# Substitutions in an antibody Fv against a replicative helicase loader/inhibitor

Target, from Neobacillus drentensis (possibly a single domain of the protein): MIKRETFALLTRITVFYDQFEVNQEKVNLWHEVLREYPLTEIQGNLLTFVRNSSYPPKLAELIACDNRMKRVPTWRKPGIQPPS

Starting Fv: VH: QVQLTESGPGLVAPSQSLSITCTVSGFSLTSDPIHWVRQPPGKGLEWLVVIFDDEFIIYNSALKSRLSISKDNSKSQVFLKMNSLQTDDTAMYYCARGYTELYWGQGTTLTVSS VL: DIELTQSPATLSVTPGDSVSLSCRASQSVLKRLHWYQQKSHESPRLLIKYASRSVSGIPSRFSGSGSGTDFTLSINSVETEDFGMYFCQQSFGEEITFGGGTKLEIK

This is the structural model for those sequences.
Amino acid sequence: MIKRETFALLTRITVFYDQFEVNQEKVNLWHEVLREYPLTEIQGNLLTFVRNSSYPPKLAELIACDNRMKRVPTWRKPGIQPPS
Amino acid sequence: QVQLTESGPGLVAPSQSLSITCTVSGFSLTSDPIHWVRQPPGKGLEWLVVIFDDEFIIYNSALKSRLSISKDNSKSQVFLKMNSLQTDDTAMYYCARGYTELYWGQGTTLTVSS
Amino acid sequence: DIELTQSPATLSVTPGDSVSLSCRASQSVLKRLHWYQQKSHESPRLLIKYASRSVSGIPSRFSGSGSGTDFTLSINSVETEDFGMYFCQQSFGEEITFGGGTKLEIK
């Protein structure tokens, strides 16, 4: 992704998580890694991540996240909440 | 060393156009966005426009009809044009860099007077 | 358009006093608010970024606080070099806006 796209991604994270900070240094450093990835892939990973976490993502959690949601069978382990 | 230097005509007659240049060094125009901000004498700061690394542009909506911005990455220069100047366009004009917090040039004075 | 209201417009103090400058946003800007100092005939200088983060080369007597809509710049023991204009700036909206400024002057 290009650097403006990294900025847009970080700004979107602040909408989901009030404690997430965006500044020039973070845009620079996150882009050094994210330049190798398409924006659409990482945005999909973010949408998957936000369903399962009350805390903002670390960079590694967005890269390693499978953005394809696997459908959970009607059977499920105790304590696992369905996506709503 | 990061530096931004503005240059312009200094004095312009009403109804004419402003053309000012921001020359940058110590960073690439392909890495950081450039803003223009003006300050009338003894008054506050008014943001005008940003041009991003990919040449995406956001104008101040109140001034959009009079503003035009472009850049030449190979010359490390950003160009601002403002049309239909009036005396209340008299101000210091700054360029600045950054996505969020701003790092400012020295400014160039524009006086609009007959 | 996100309006920033700074108060007071003018603050007259004696060197050595501690002061607080207010910036209020018309809607939440989270912590995307920055503070600048502008001395006479100079360009703005970044003092505080992201509401409360220090900037390299800025004296420790400058500090910031707040989030959402209410923000404060604090100067502990004002020095004679601190007199001038102070502006807040938000970077939350698509369009950047500035506060009207607070003039810090000698009493």
């Amino acid at each position: 992704m290009i650097k403006r796209e990294t900025f847009a991604l970080l700004t979107r994270i602040t909408v989901f998580y009030d404690q997430f900070e965006v500044n020039q240094e973070k845009v620079n450093l996150w882009h050094e890694v994210l330049r190798e990835y398409p924006l659409t892939e990482i945005q999909g990973n973010l949408l998957t991540f936000v369903r399962n976490s009350s805390y903002p993502p670390k960079l590694a959690e967005l890269i390693a996240c499978d953005n394809r949601m696997k459908r959970v069978p009607t059977w499920r382990k105790p304590g696992i909440q369905p996506p709503s | 060393q990061v530096q931004l230097t503005e240059s312009g005509p200094g004095l312009v007659a009403p109804s004419q156009s402003l053309s000012i240049t921001c020359t940058v060094s110590g960073f690439s125009l392909t890495s950081d966005p450039i803003h223009w901000v003006r300050q009338p004498p003894g008054k506050g700061l008014e943001w005008l426009v940003v041009i991003f690394d990919d040449e995406f542009i956001i104008y101040n909506s109140a001034l959009k009809s009079r503003l035009s911005i472009s850049k030449d990455n190979s010359k490390s220069q950003v160009f601002l044009k403002m049309n239909s100047l009036q005396t209340d366009d008299t101000a210091m004009y700054y360029c600045a860099r950054g996505y969020t917090e701003l790092y400012w040039g020295q400014g160039t004075t524009l006086t609009v007077s007959s | 358009d996100i309006e920033l209201t700074q108060s007071p417009a003018t603050l007259s103090v004696t060197p050595g006093d501690s002061v607080s400058l207010s910036c209020r946003a018309s809607q939440s800007v989270l912590k995307r608010l920055h503070w600048y100092q502008q001395k006479s005939h100079e360009s703005p200088r970044l003092l505080i970024k992201y509401a409360s983060r220090s900037v390299s080369g800025i004296p420790s007597r400058f500090s910031g606080s707040g989030s959402g809509t209410d923000f404060t710049l604090s100067i502990n023991s004002v020095e004679t070099e601190d007199f001038g204009m102070y502006f807040c700036q938000q970077s939350f909206g698509e369009e950047i806006t500035f506060g009207g400024g607070t003039k810090l002057e000698i009493k």

Numbering is sequential along each chain. H: and L: mark the antibody's heavy and light chains, and residues without a prefix belong to the target. All structures and binding effects here were calculated, and none was checked by experiment.

The site included the basic residues K3 and R4 and the aromatic F7 on a helix, along with a loop running through F20, E21, V22 and N23 into helical Q24. In the starting model, CDR-H1 and CDR-H2 faced the basic patch, CDR-L2 met the loop, and CDR-H3 reached both.

## Trial 1

F to E at position H:56, with Y to R at position L:50, was computed to be strongly unfavorable. H:F56 had packed against R4, while L:Y50 lay on E21 and V22 and hydrogen bonded to the F20 and V22 backbone. The new charges looked complementary to R4 and E21, but the variant could not be placed reliably. Charge may have been a poor replacement for aromatic packing. The starting design was kept.

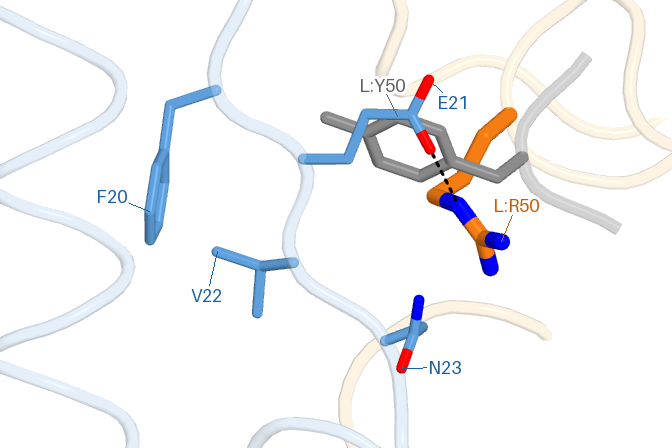
Y to R at L:50 beside target F20, E21, V22 and N23, with the old side chain gray, the new one orange and the target blue. These views use one predicted model apiece and draw its polar contacts as dashes; only those that persist from model to model count as bonds in the text.

## Trial 2

With G to V at position H:98 and T to R at position H:100, the modelled interface deteriorated sharply. H:G98 had grazed Q24, and H:T100 had packed on V22 and N23 while bonding to the Q24 backbone. No dependable binding geometry emerged, perhaps because larger side chains crowded CDR-H3. Neither substitution was kept.

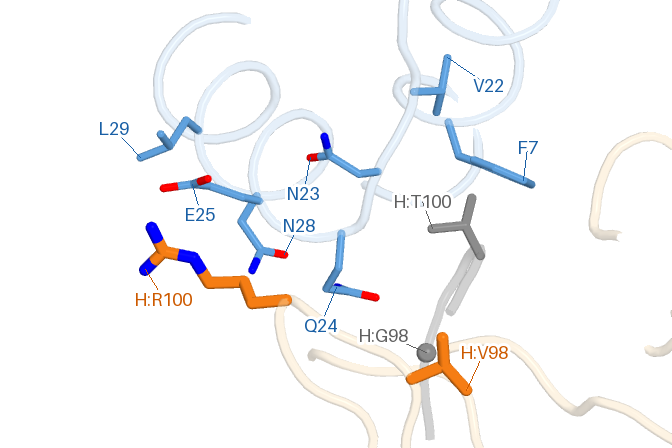
G to V at H:98 and T to R at H:100, overlaid on the earlier pose near target V22, N23 and Q24.

## Trial 3

F to I at position H:52 and D to E at position H:54 were predicted to diminish binding greatly. H:F52 had rested on R4 and F7, and H:D54 had touched I2 and formed a salt bridge with R4. The variant's placement was uncertain, although hydrophobicity and charge were conserved. Ring shape or carboxylate reach may therefore matter. The pair was dropped.

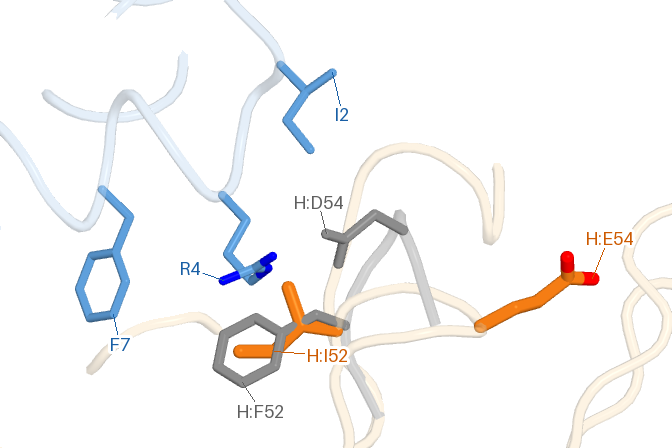
F to I at H:52 and D to E at H:54, superimposed on the earlier pose with target I2, R4 and F7.

## Trial 4

The modelled interaction got weaker with D to S at position H:54, F to L at position H:56, Y to G at position H:99 and R to V at position L:32. H:Y99 had spanned K3, R4, F7 and V27, whereas L:R32 only brushed F7 and T11. Removing the tyrosine side chain, along with the acid and ring beside R4, plausibly stripped away much of the interface. No trustworthy pose was found, and the starting design stayed.

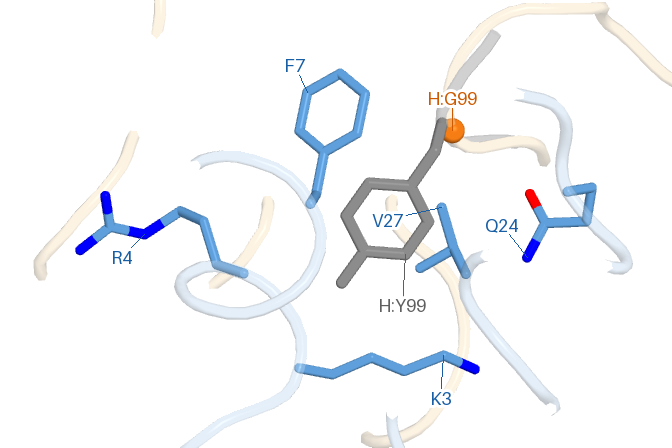
Y to G at H:99, placed on the earlier pose among target K3, R4, F7, Q24 and V27.

## Trial 5

Y to F at position L:50, together with R to Y at position L:53, was computed to be unfavorable. Phenylalanine lacks the hydroxyl that L:Y50 could offer the loop backbone, and tyrosine cannot reproduce the salt bridge from L:R53 to E21. Either loss could have mattered, but the pose was too uncertain to tell. Both were discarded.

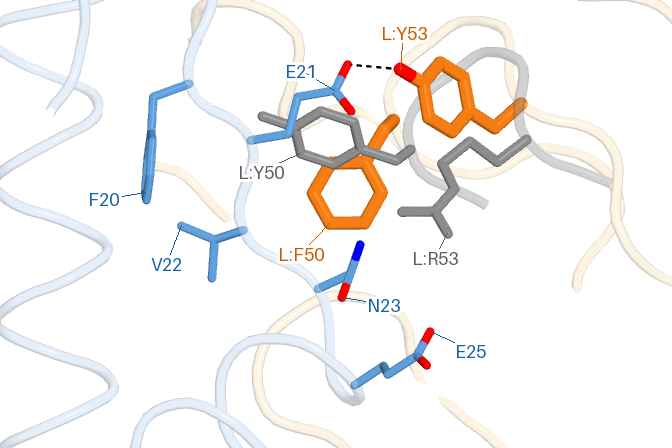
Y to F at L:50 and R to Y at L:53 beside the target's F20 to N23 loop.

## Trial 6

R to N at position L:32 and E to M at position L:94 were predicted to boost binding greatly. L:E94 had made no consistent contact, but L:M94 packed against R4 and F7. A flexible, nonpolar methionine can fit against both an aromatic ring and the hydrocarbon part of arginine. Position L:32 stayed peripheral, now brushing T14 and V22 instead of F7 and T11, and L:F92 gained packing on T11 and V15.

The added nonpolar contact was a plausible cause, though the substitutions were not tested separately. Both were carried forward in the new best design so far.

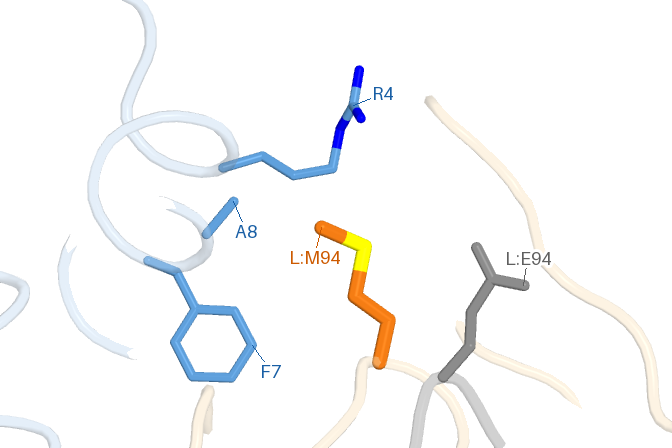
E to M at L:94 near target R4, F7 and A8, with the old binder laid onto the new pose.

## Trial 7

The modelled interface improved with D to E at position H:53, E to I at position H:101, K to R at position L:31 and G to S at position L:93. The longer H:E53 kept its packing on K3 and added a hydrogen bond to the R4 backbone. L:R31 bonded to the Q19 backbone, where lysine had only grazed D18. H:I101 and L:S93 made no lasting contact, replacing residues that had lightly touched N23 and Q24, and F7, respectively.

Elsewhere, L:L30 gained packing on D18, and L:Y50 met N23 and bonded to the Q24 backbone while losing its bond to F20. H:T100 left V22, and L:F92 left V15. The new backbone bonds may have outweighed these losses. All four substitutions joined the best design so far.

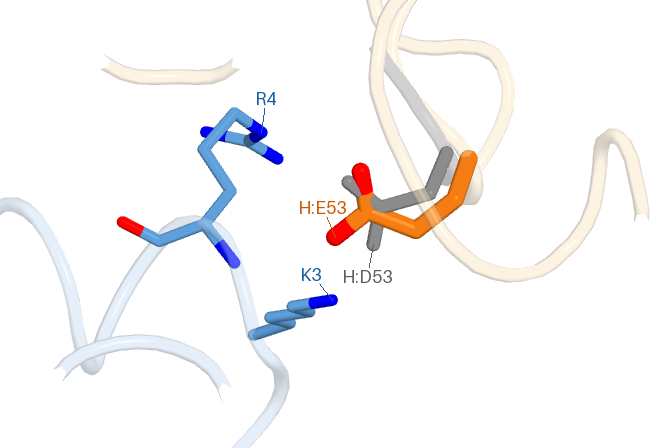
D to E at H:53 next to target K3 and R4.

## Trial 8

S to E at position H:31 and F to E at position H:56 made the modelled interaction weaker. Position H:31 still bonded to K3 through its own backbone, and H:E56 still packed on R4. Neither new acid formed a salt bridge, although L:R31 gained one with E21. The contacts did not explain the decline, and the pair was set aside.

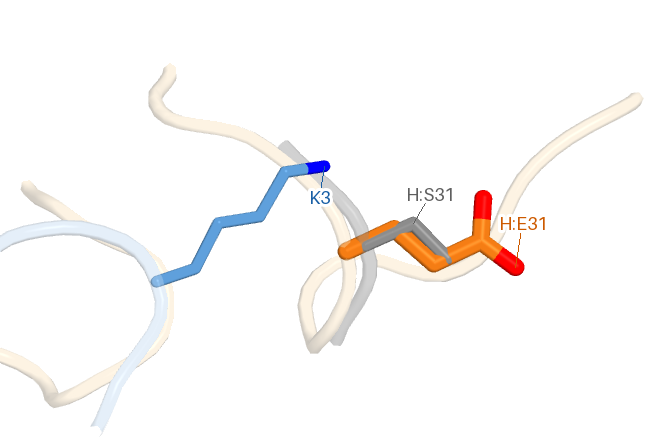
S to E at H:31 beside target K3.

## Trial 9

S to D at position H:31, with F to Y at position H:56, left predicted binding about the same. The bond from H:31 to K3 used the binder's main chain and survived the substitution, while tyrosine preserved the aromatic packing on R4. The best design so far was retained.

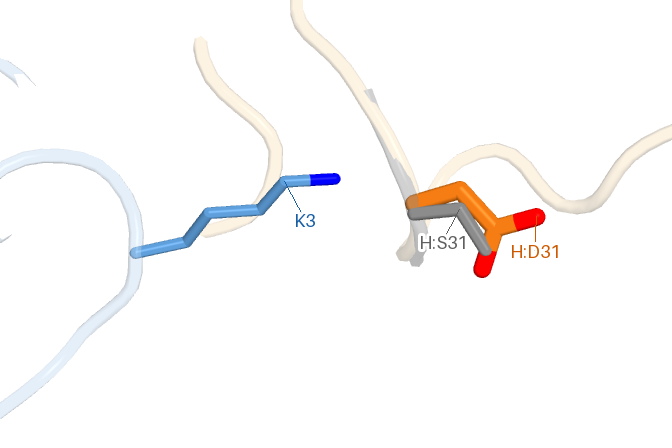
S to D at H:31 beside target K3.

## Trial 10

D to L at position H:54 and L to T at position L:30 were predicted to diminish binding. H:L54 still touched I2 but could not form the salt bridge to R4. L:T30 hydrogen bonded to T14 and traded packing on D18 for V15.

The bonds from H:E53 and H:T100 to the target backbone also disappeared, as did H:T100's packing on N23. New packing on V22 and V15 apparently did not make up for these losses. Neither substitution was adopted.

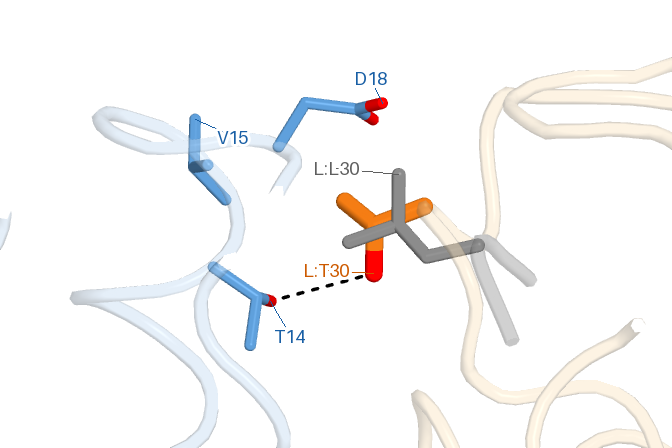
L to T at L:30 with target T14, V15 and D18.

## Trial 11

After F to I at position H:52 and G to K at position H:98, the modelled interface deteriorated severely. The ring that had lain against R4 was gone, and a long, charged side chain replaced the glycine near Q24. Lost packing or crowding could have been responsible, but there was no credible pose to inspect. The variant was dropped.

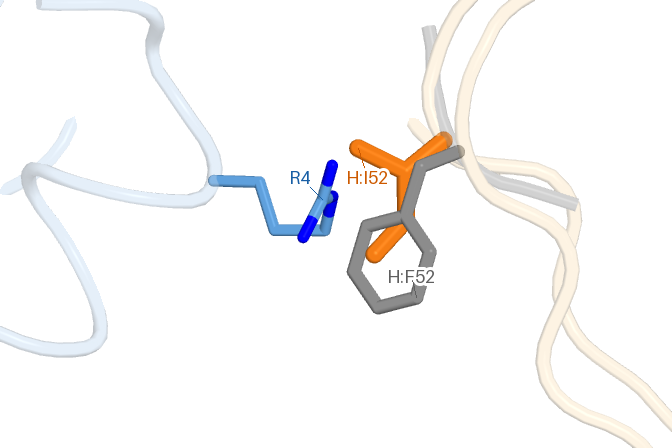
F to I at H:52, overlaid on the earlier pose beside target R4.

## Trial 12

Y to F at position L:50 and M to V at position L:94 were computed to be highly unfavorable. L:F50 packed on V22 and N23, but lost the tyrosine's contact with E21 and its bond to the Q24 backbone. The shorter L:V94 reached F7 but no longer R4. Both hydroxyl and side-chain length may have contributed, and the tyrosine and methionine were kept.

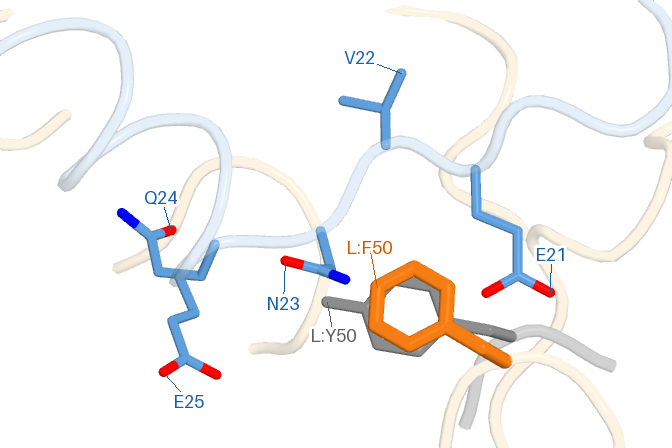
Y to F at L:50 along target E21 to E25.

## Trial 13

The modelled interaction got much weaker with F to N at position H:52 and F to L at position H:56. Both phenylalanines had packed on R4, and the variant found no convincing placement without them. Flat rings suit arginine's broad, positively charged end, which asparagine and leucine probably covered less well. The pair was not kept.

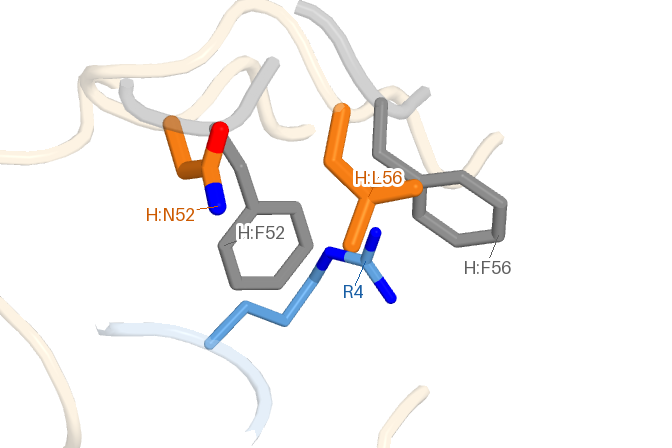
F to N at H:52 and F to L at H:56, superimposed on the earlier pose around target R4.

## Trial 14

S to D at position H:31, combined with G to S at position H:98, was predicted to diminish binding substantially. H:D31 kept the main-chain bond to K3. H:S98 gained a hydrogen bond to Q24, but H:T100 lost its bond to the Q24 backbone and L:R31 its bond to the Q19 backbone.

Since H:D31 had been tolerated in trial 9, suspicion fell on the serine, which may have disturbed a loop shape that relied on glycine. Both substitutions were discarded.

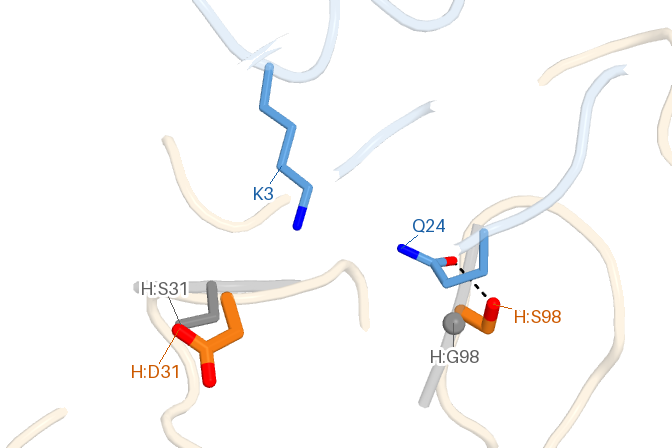
S to D at H:31 and G to S at H:98 with target K3 and Q24.

## Trial 15

With F to W at position H:52 and F to Y at position H:56, the modelled interface deteriorated markedly. Both rings still packed on R4, H:W52 also reached F7, and contacts with V22 were gained. However, H:D32 lost its salt bridge to K3, and H:Y99 lost its packing and hydrogen bond with R4.

H:Y56 had been tolerated in trial 9, so the bulkier tryptophan may have displaced its neighbors. The phenylalanines stayed.

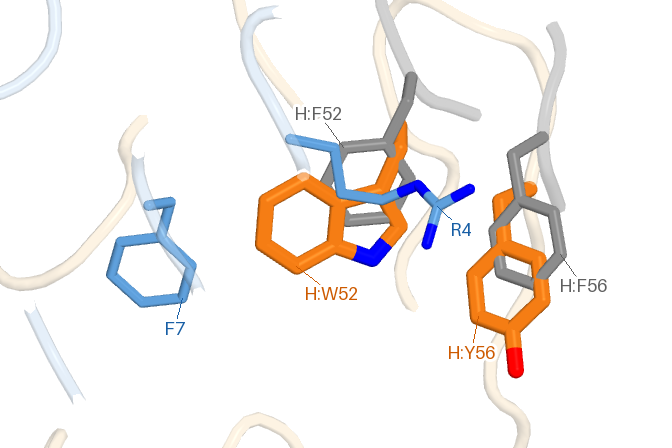
F to W at H:52 and F to Y at H:56 against target R4 and F7.

## Trial 16

D to Y at position H:54, Y to I at position H:99, Y to N at position L:50 and R to N at position L:53 were computed to be very unfavorable. The pose shifted, and the salt bridges to R4 and E21 vanished. H:I99 kept contact with K3, F7 and V27 but lost R4. L:N50 bonded to the V22 backbone instead of Q24 and left E21, while L:N53 made no steady contact.

H:E53 and L:L30 also lost contacts. The damage was too widespread to assign to one substitution, and none was kept.

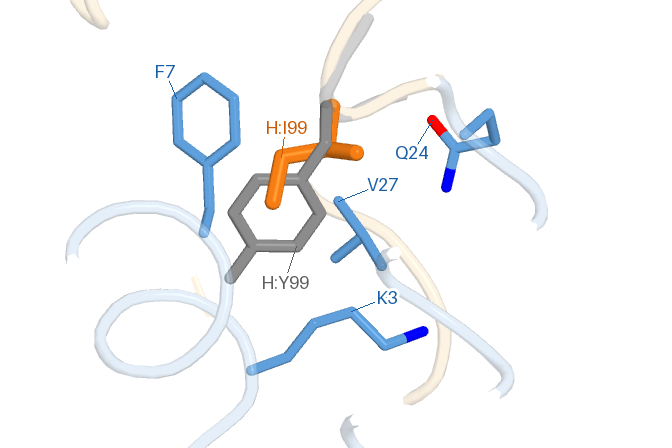
Y to I at H:99 among target K3, F7, Q24 and V27, with the old binder laid onto the new pose.

## Trial 17

F to L at position H:56 and T to I at position H:100 made the modelled interaction far weaker. H:L56 still packed on R4. H:I100 added packing on F7 and V22 but, lacking a hydroxyl, lost the bond to the Q24 backbone. H:Y99 also left V27, L:L30 left D18, and L:R31 lost its bond to Q19. Extra nonpolar contact seemed a poor exchange for these interactions, and the variant was dropped.

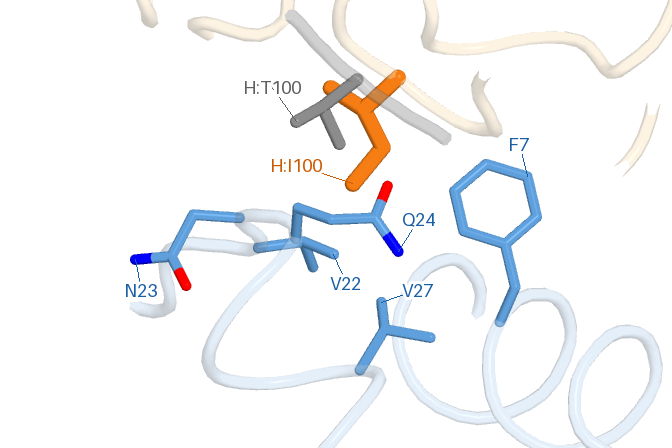
T to I at H:100 with target F7, V22, N23, Q24 and V27.

## The best design

The design from trial 7 was the best overall, with a confidently modelled interface and much stronger predicted binding than the start. It carried H:E53, H:I101, L:R31, L:N32, L:S93 and L:M94.

Final Fv: VH: QVQLTESGPGLVAPSQSLSITCTVSGFSLTSDPIHWVRQPPGKGLEWLVVIFEDEFIIYNSALKSRLSISKDNSKSQVFLKMNSLQTDDTAMYYCARGYTILYWGQGTTLTVSS VL: DIELTQSPATLSVTPGDSVSLSCRASQSVLRNLHWYQQKSHESPRLLIKYASRSVSGIPSRFSGSGSGTDFTLSINSVETEDFGMYFCQQSFSMEITFGGGTKLEIK

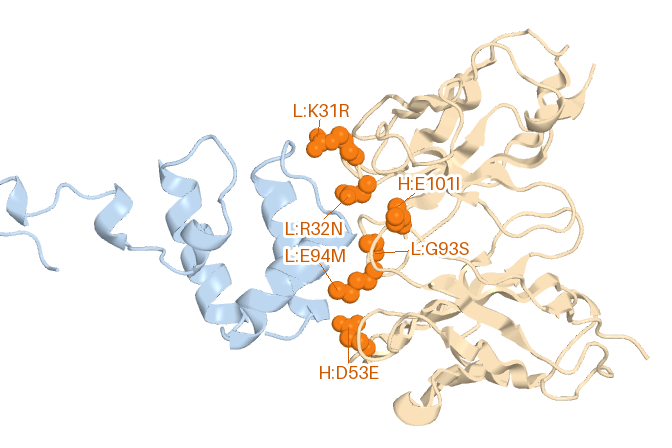
The final complex, with the target pale blue, the binder pale orange and side chains that differ from the start as orange spheres.

## What this target wants from a binder

These preferences were inferred from combined substitutions. At the basic patch, the predictions favored acids at H:32 and H:54 for salt bridges to K3 and R4, and glutamate at H:53 to reach the R4 backbone. Around R4 and F7 they favored phenylalanine at H:52, phenylalanine or tyrosine at H:56, tyrosine at H:99 and a long nonpolar methionine at L:94.

Along the loop and Q24, they favored side chains that hydrogen bond to the target backbone: threonine at H:100, tyrosine at L:50 and arginine at L:31. Arginine at L:53 paired with E21, while L:L30 and L:F92 supplied packing near T14 and T11.

The predictions argued against any side chain at H:98, a smaller or larger residue at H:52, and the loss of those hydroxyls or salt bridges. Adding charge or packing did not help when it came at the expense of existing polar contacts.